# Shaping a minibinder for a bacterial DUF4157 protein

The target is a bacterial protein containing a DUF4157 domain, and the sequence used here may be just one domain of it.

Target sequence: MEITHDFPPNFTEIEDAFGSIPITIVFTYGDIIYAPGHGDISEHLMIHEKIHSEQQGNDPEDWWKRYLTESDFRLKQEVEAYYAQYSSFKRAHRDKNLQIRYLYQIAADLSSTIYGSIVTHREAMNLITQGKRR

The binding site is mostly helical, mixing hydrophobic side chains with charged and polar ones. An 83-residue minibinder meets it with three β-strands.

Starting binder: MVKHIVVIVPPKGDLINVYIVTEYEEDGEDVEDLVPVTVHKSMLPNVEKMDKELQKYKGVDFEEFEKELNKAVKELKELSKLQ

Predicted structure:
């Protein structure tokens, strides 16, 4: 995937939907990662954004319209991406304490106001570890 | 089968998060199951005892471990009610 430091094409729509967004947030639109705040993206975050690119397929505009307006759709998309991100982290770091602490951190992101506070932290941890197994 | 207990202490309050983690293989895939228990921090000695007991199940059948895990979780929950 290509990385640019421009804002994504739909940034105005994202701001309208979610309000002020931290500059450190990365966005995937199509097959491009937009990282206005920083150049380097960890291997694990790269995998997260690759899932979003695959989810968008040939219609990133439609995916983003649903993502911004449908909380259940947004949750499902992010759970799939975080599952892949967490799996990547576990392959790179074999210490279970480090893995669970990482999981705790990314579950805090998923349960945060950034995604609309749609799940509790405990729910987020469960969803990220289960992925598609539910 | 590998079993771990991971304790995360939140920055505020008297409650701690205890994650009882089981790793095993199912249908050729690596599986990670987490059992979360939130208890008062005074239960840390009990959590340590439980970890030692659960360590006895390394390499044993997952069903036997789950039975003992459920028993241990139930005991932790009952003890936390006496707080």
């Amino acid at each position: 995937m290509e990385i640019t430091h421009d804002f994504p094409p739909n940034f105005t729509e994202i701001e309208d939907a979610f309000g002020s967004i931290p500059i450190t947030i990365v966005f995937t639109y199509g097959d491009i990662i937009y990282a206005p705040g920083h150049g380097d993206i960890s291997e694990h975050l790269m995998i997260h954004e690759k899932i979003h690119s695959e989810q968008q397929g040939n219609d990133p505009e439609d995916w983003w319209k649903r993502y911004l307006t449908e909380s259940d759709f947004r949750l499902k998309q992010e759970v799939e991406a975080y599952y892949a991100q967490y799996s990547s982290f576990k392959r790179a770091h074999r210490d279970k304490n480090l893995q669970i602490r990482y999981l705790y951190q990314i579950a805090a992101d998923l349960s945060s106001t950034i995604y609309g506070s749609i799940v509790t932290h405990r729910e987020a941890m469960n969803l990220i570890t289960q992925g598609k197994r539910r | 089968m590998v079993k771990h207990i991971v304790v995360i202490v939140p920055p505020k309050g008297d409650l701690i998060n205890v994650y009882i983690v089981t790793e095993y293989e199912e249908d050729g895939e690596d599986v990670e199951d987490l059992v979360p228990v939130t208890v008062h921090k005074s239960m840390l000695p009990n959590v340590e005892k439980m970890d030692k007991e659960l360590q006895k199940y390394k390499g044993v059948d997952f069903e036997e471990f789950e039975k003992e895990l459920n028993k241990a979780v139930k005991e932790l929950k009952e003890l936390s009610k006496l707080q």

Every structure and binding change here is a computer prediction, not an observation. Each candidate is built on, and compared with, the template: the best design so far. Mutations are always in the binder.

## 1. I5Y, V9L, D33N, P36I

Binder I5 grazes target N97, P36 rests on R122, and V9 and D33 have no steady contacts. Will I5→Y, V9→L, D33→N and P36→I let the binder engage more strongly?

Prediction: Yes, more strongly. This becomes the template.

The pose shifts. Y5 lies against target K96, L9 reaches I100, R101 and Y104, and I36 covers R122 and M125, while N33 stays free. Binder V7 joins the interface as H4, V6 and I8 lose contacts. Broader hydrophobic coverage probably helps, though no mutation can be credited alone.

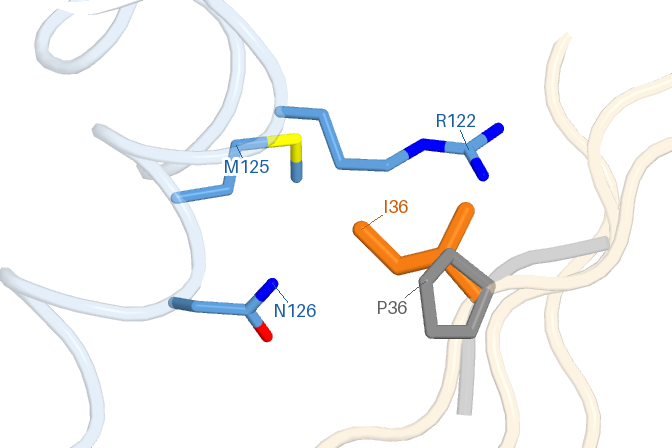
P36→I beside target R122, M125 and N126, with the old side chain gray, the new one orange and target residues blue. Dashes in these pictures mark polar contacts in a single prediction; the text counts only contacts that most of the models share.

## 2. V21W, E32D, T38W

Binder V21 touches target K96 and I100. E32 forms salt bridges with K90 and K96, hydrogen-bonds to Y86 and touches T129, while T38 hydrogen-bonds to R122. Would V21→W, E32→D and T38→W tighten or loosen the grip?

Prediction: Loosen it greatly.

No reliable pose emerges. The tryptophans may crowd the interface, and the shorter aspartate may fall short of the lysines.

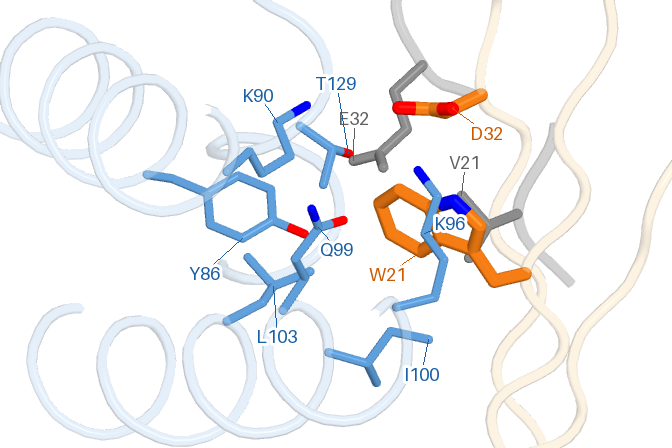
V21→W and E32→D near target Y86, K90, K96 and I100.

## 3. P11S, Y19F, F62R

Binder Y19 sits against target I100 and M125, while P11 and F62 make no lasting contact. Is the P11→S, Y19→F, F62→R variant a stronger binder?

Prediction: Yes, stronger. All three mutations carry forward.

F19 adds target Y104 to its partners, and binder I36 gains a backbone hydrogen bond to R122, though E32 leaves T129. Dropping the hydroxyl plausibly suits this hydrophobic patch, but S11 and R62 could contribute without touching the target.

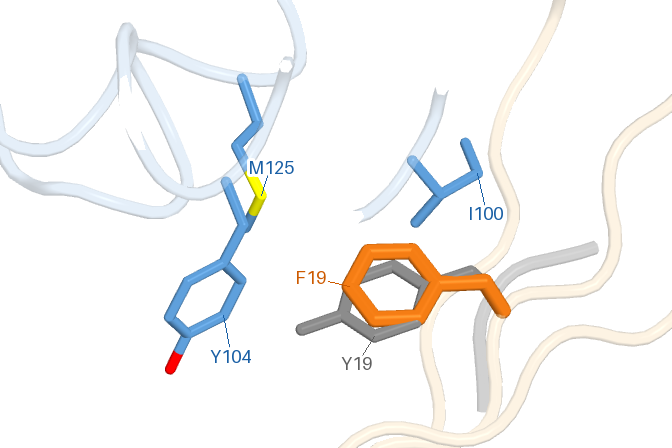
Y19→F among target I100, Y104 and M125.

## 4. V7I, L9I, E29K

Binder V7 contacts target K96, N97 and I100; L9 contacts I100, R101 and Y104; and E29 pairs with R133. Does the binder bind better with V7→I, L9→I and E29→K?

Prediction: No, about the same. The template stays.

Both isoleucines keep the same partners, while K29 loses the salt bridge. Similar aliphatic side chains seem acceptable here, and that bridge appears dispensable.

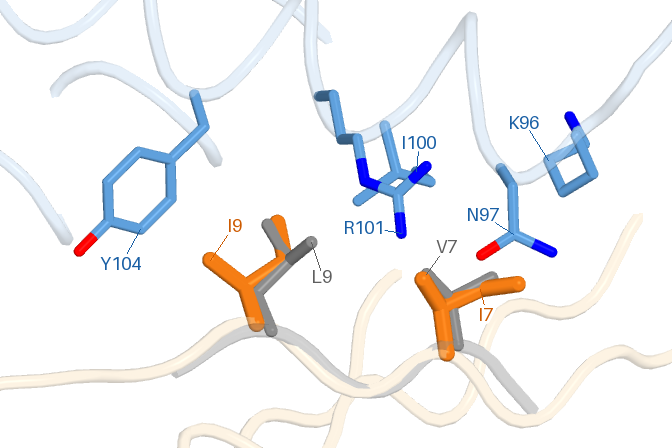
V7→I and L9→I along target K96, N97, I100, R101 and Y104.

## 5. I20F, K52E, E78K

Binder I20, on the second strand, and the helical K52 and E78 have no steady target contacts. Would I20→F, K52→E and E78→K compromise the hold?

Prediction: Unlikely; the hold probably tightens. This is the new template.

The new residues also stay clear of the target, and binder E26 loses a salt bridge to R133. The contacts don't explain the gain.

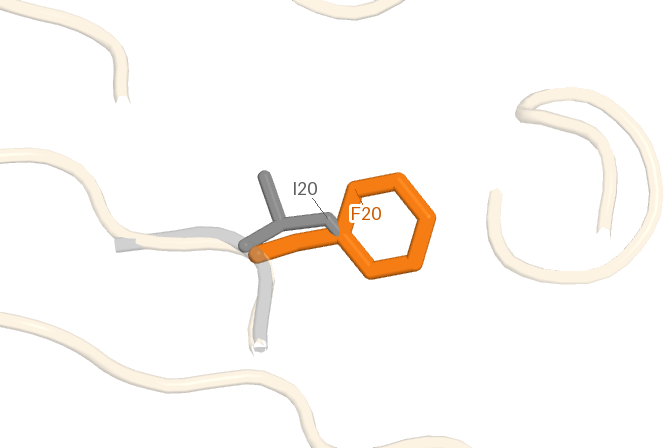
I20→F, with no target residue near enough to draw.

## 6. Y5L, F19L, E32L, N33I

Binder Y5 rests on target K96 and F19 on the hydrophobic patch. E32 holds Y86, K90 and K96, and both its backbone and N33 now hydrogen-bond to Q130. How does the Y5→L, F19→L, E32→L, N33→I variant fare?

Prediction: It fares far worse.

The pose moves. L5 touches K96 and N97, but L19 keeps only Y104, L32 meets only T129, and I33 disengages. Lost polar bonds and thinner packing probably both hurt.

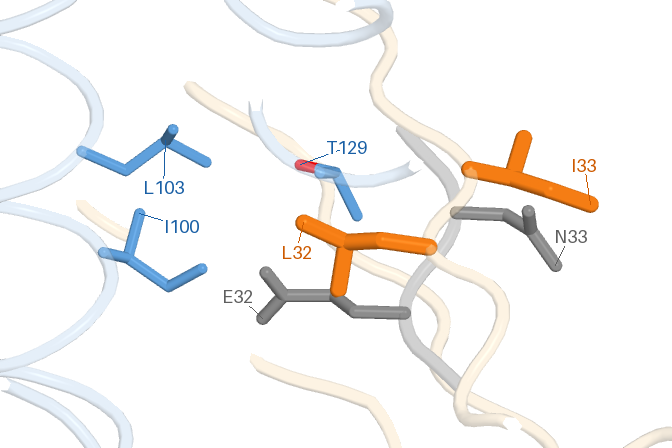
E32→L and N33→I with target I100, L103 and T129.

## 7. E23T, E32M, N33Q

Binder E23 and E32 both pair with target K96, and N33 bonds to Q130. Will E23→T, E32→M and N33→Q strengthen the engagement?

Prediction: No, it weakens sharply.

T23 loses contact, M32 settles on T129, and Q33 merely brushes Q130. Neutral side chains cannot replace the salt bridges, a likely cause of the drop.

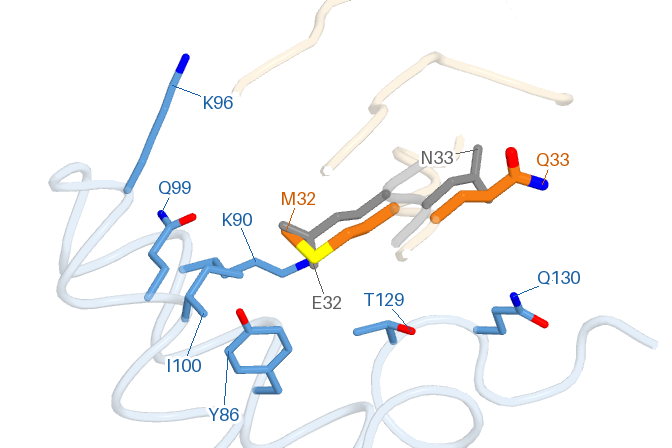
E32→M and N33→Q near target Y86, K90, K96, T129 and Q130.

## 8. F19L, E23R, E32T

Binder F19 spans target I100, Y104 and M125, while E23 and E32 offset K96's charge. Would F19→L, E23→R and E32→T tighten or loosen the grip?

Prediction: Loosen it considerably.

The binder's placement becomes uncertain. Both acids and a ring are gone, and arginine may repel K96.

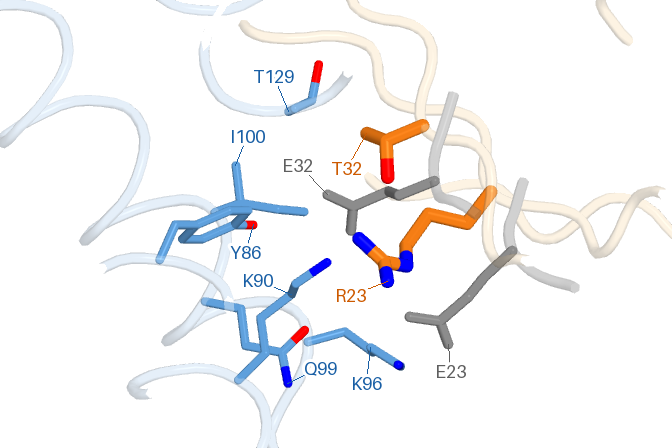
E32→T and E23→R near target Y86, K90 and K96.

## 9. Y5I, L9Q, E32Y

Binder Y5 touches target K96, L9 covers I100, R101 and Y104, and E32 bridges the lysines. Is the Y5→I, L9→Q, E32→Y variant stronger?

Prediction: No, it's much weaker.

No convincing complex forms in the model. Glutamine may be too polar for L9's spot, and tyrosine lacks glutamate's charge.

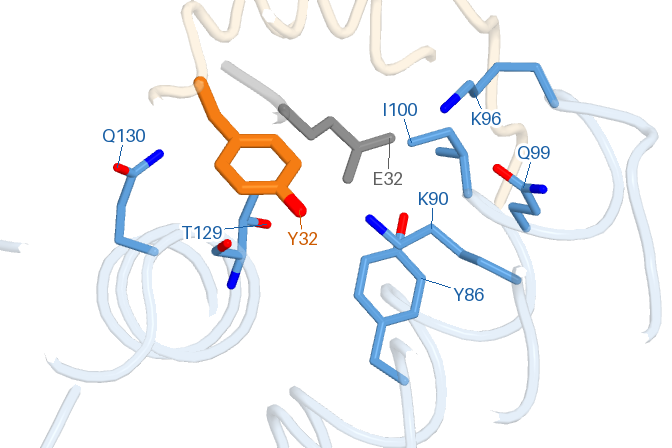
E32→Y with target Y86, K90, K96 and Q130.

## 10. E23A, D30K, N33Q

Binder E23 pairs with target K96, N33 bonds to Q130, and D30 has no steady partner. Is binding better with E23→A, D30→K and N33→Q?

Prediction: No, worse.

A23 and Q33 lose their contacts, binder E32 lets go of K96, and N17 loses its hydrogen bond to target Y104. New backbone bonds from K30 to Y83 and from E32 to T129 apparently cannot compensate.

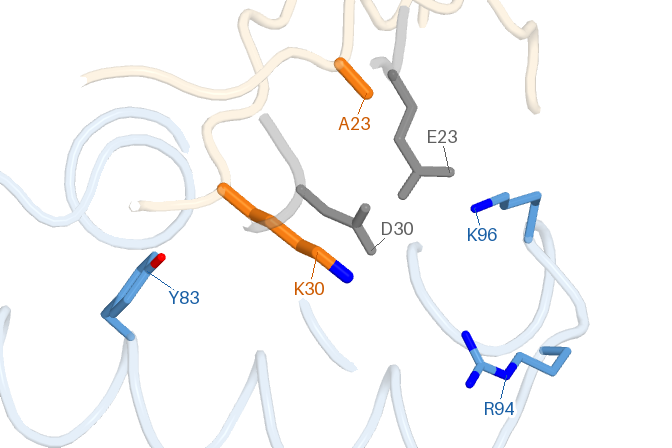
D30→K and E23→A near target Y83, R94 and K96.

## 11. Y5W, F19Q, V31A

Binder Y5 leans on target K96, F19 on the hydrophobic patch, and V31 on R133. Would Y5→W, F19→Q and V31→A compromise the hold?

Prediction: Yes, probably severely.

W5 keeps K96. Q19 still touches I100 and hydrogen-bonds to Y104, but misses M125. A31 leaves R133, and binder T38 loses its bond to R122. Fresh hydrogen bonds seem a poor trade for the lost packing.

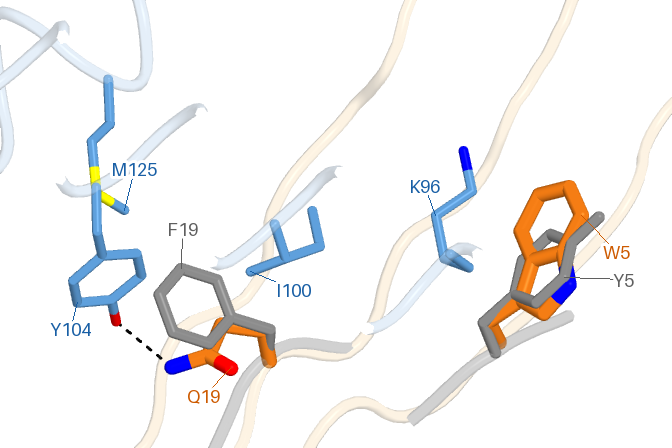
F19→Q and Y5→W with target K96, I100, Y104 and M125.

## 12. F19L, E32R, L34Y

Binder F19 covers target I100, Y104 and M125, E32 pairs with K90 and K96, and L34 touches T129. How does the F19→L, E32→R, L34→Y variant compare?

Prediction: It fares much worse.

There is no dependable pose to inspect. Arginine beside two lysines suggests repulsion, and the size changes at 19 and 34 may spoil the fit.

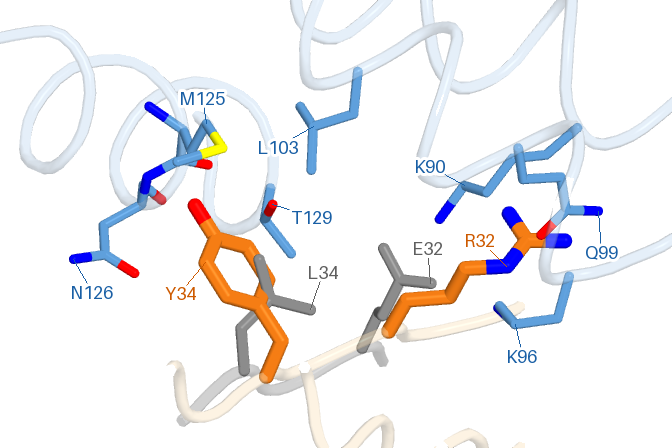
E32→R and L34→Y near target K90, K96, M125 and T129.

## 13. V7W, D30Y, N33Q, L34N

Binder V7 nestles against target K96, N97 and I100, N33 bonds to Q130, L34 meets T129, and D30 is free. Will V7→W, D30→Y, N33→Q and L34→N make the binder engage more strongly?

Prediction: No, far less strongly.

The model cannot place this candidate with confidence. Tryptophan may overfill valine's space, while N34 gives up a hydrophobic side chain.

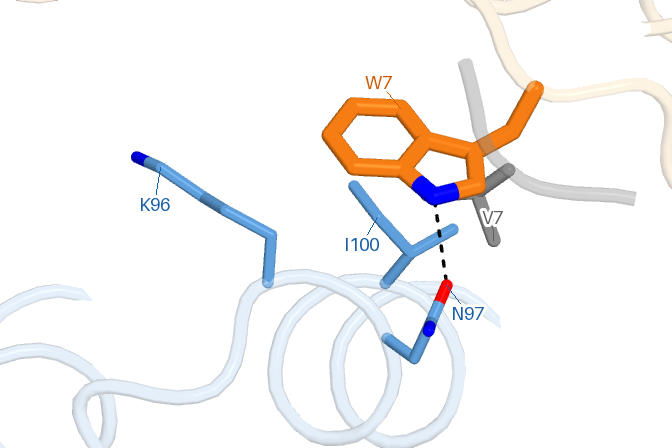
V7→W against target K96, N97 and I100.

## 14. L9Y, E32N, Y57K

Binder L9 touches target I100, R101 and Y104, E32 holds Y86 and both lysines, and Y57 sits in a loop without steady contacts. Would L9→Y, E32→N and Y57→K tighten or loosen the grip?

Prediction: Loosen it.

Y9 loses I100, and K57 stays free. N32 hydrogen-bonds to K90 and, through its backbone, to T129, but forms no salt bridges. Binder N17 and N33 lose their hydrogen bonds too. Asparagine seems at best a partial substitute for glutamate.

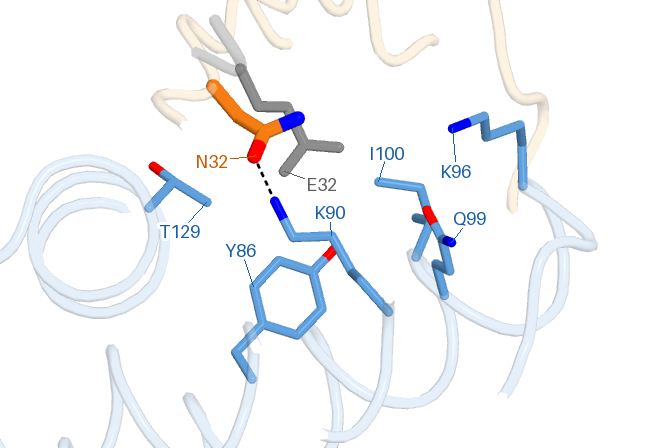
E32→N near target Y86, K90, K96 and T129.

## 15. V7P, E29I, I36L

Binder V7 contacts target K96, N97 and I100, E29 now just grazes Y83, and I36 covers R122 and M125. Is the V7→P, E29→I, I36→L variant stronger?

Prediction: No, it's far weaker.

The pose is unresolved. Proline lacks a backbone NH and may disrupt the first strand, although the other mutations could share the blame.

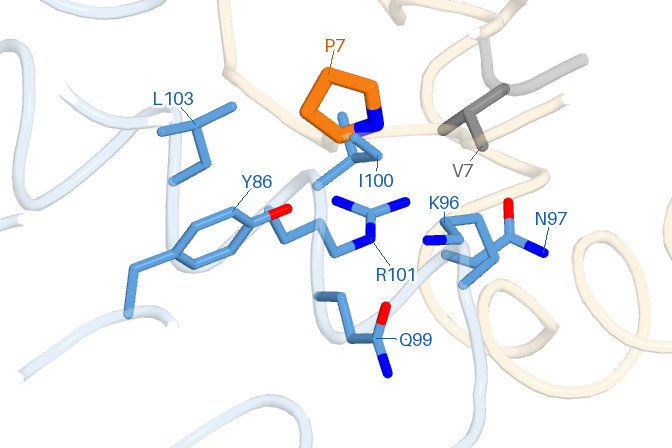
V7→P beside target K96, N97 and I100.

## 16. Y5Q, V7F, E23V

Binder Y5 and V7 both lie against target K96, and E23 pairs with its charge. Is binding better with Y5→Q, V7→F and E23→V?

Prediction: No, much worse.

No trustworthy arrangement appears. Three of K96's partners change together, and phenylalanine may be too bulky at position 7.

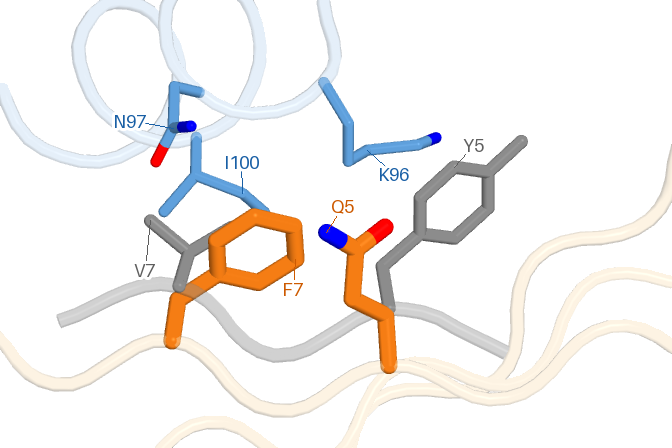
V7→F and Y5→Q near target K96, N97 and I100.

## What this target wants

The best design is candidate 5, which also carries the mutations of candidates 1 and 3. It is predicted to bind far better than the start, with a confidently modelled interface.

Final binder: MVKHYVVILPSKGDLINVFFVTEYEEDGEDVENLVIVTVHKSMLPNVEKMDEELQKYKGVDREEFEKELNKAVKELKKLSKLQ

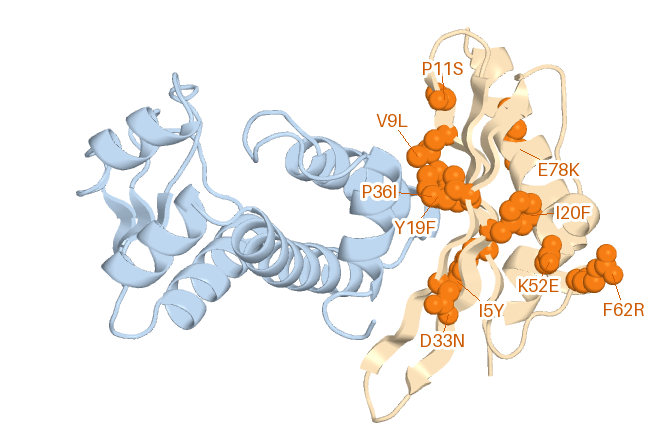
The final complex, with the target pale blue, the binder pale orange and side chains that differ from the start as orange spheres.

The predictions favor hydrophobic cover over target I100, Y104 and M125: compact aliphatic residues at binder positions 7, 9 and 21, phenylalanine at 19 and isoleucine at 36. Binder Y5, V31 and L34 extend the packing to target K96, R133 and T129.

They also favor glutamates at binder positions 23 and 32, both facing target K96, with E32 also reaching K90 and Y86. Binder N17, N33 and T38 supply hydrogen bonds to target Y104, Q130 and R122.

Mutations always come in groups here, so individual effects are inferred. Still, the predictions argue against replacing either glutamate, putting aromatics or proline at 7, or trading the ring at 19 for a smaller or polar side chain.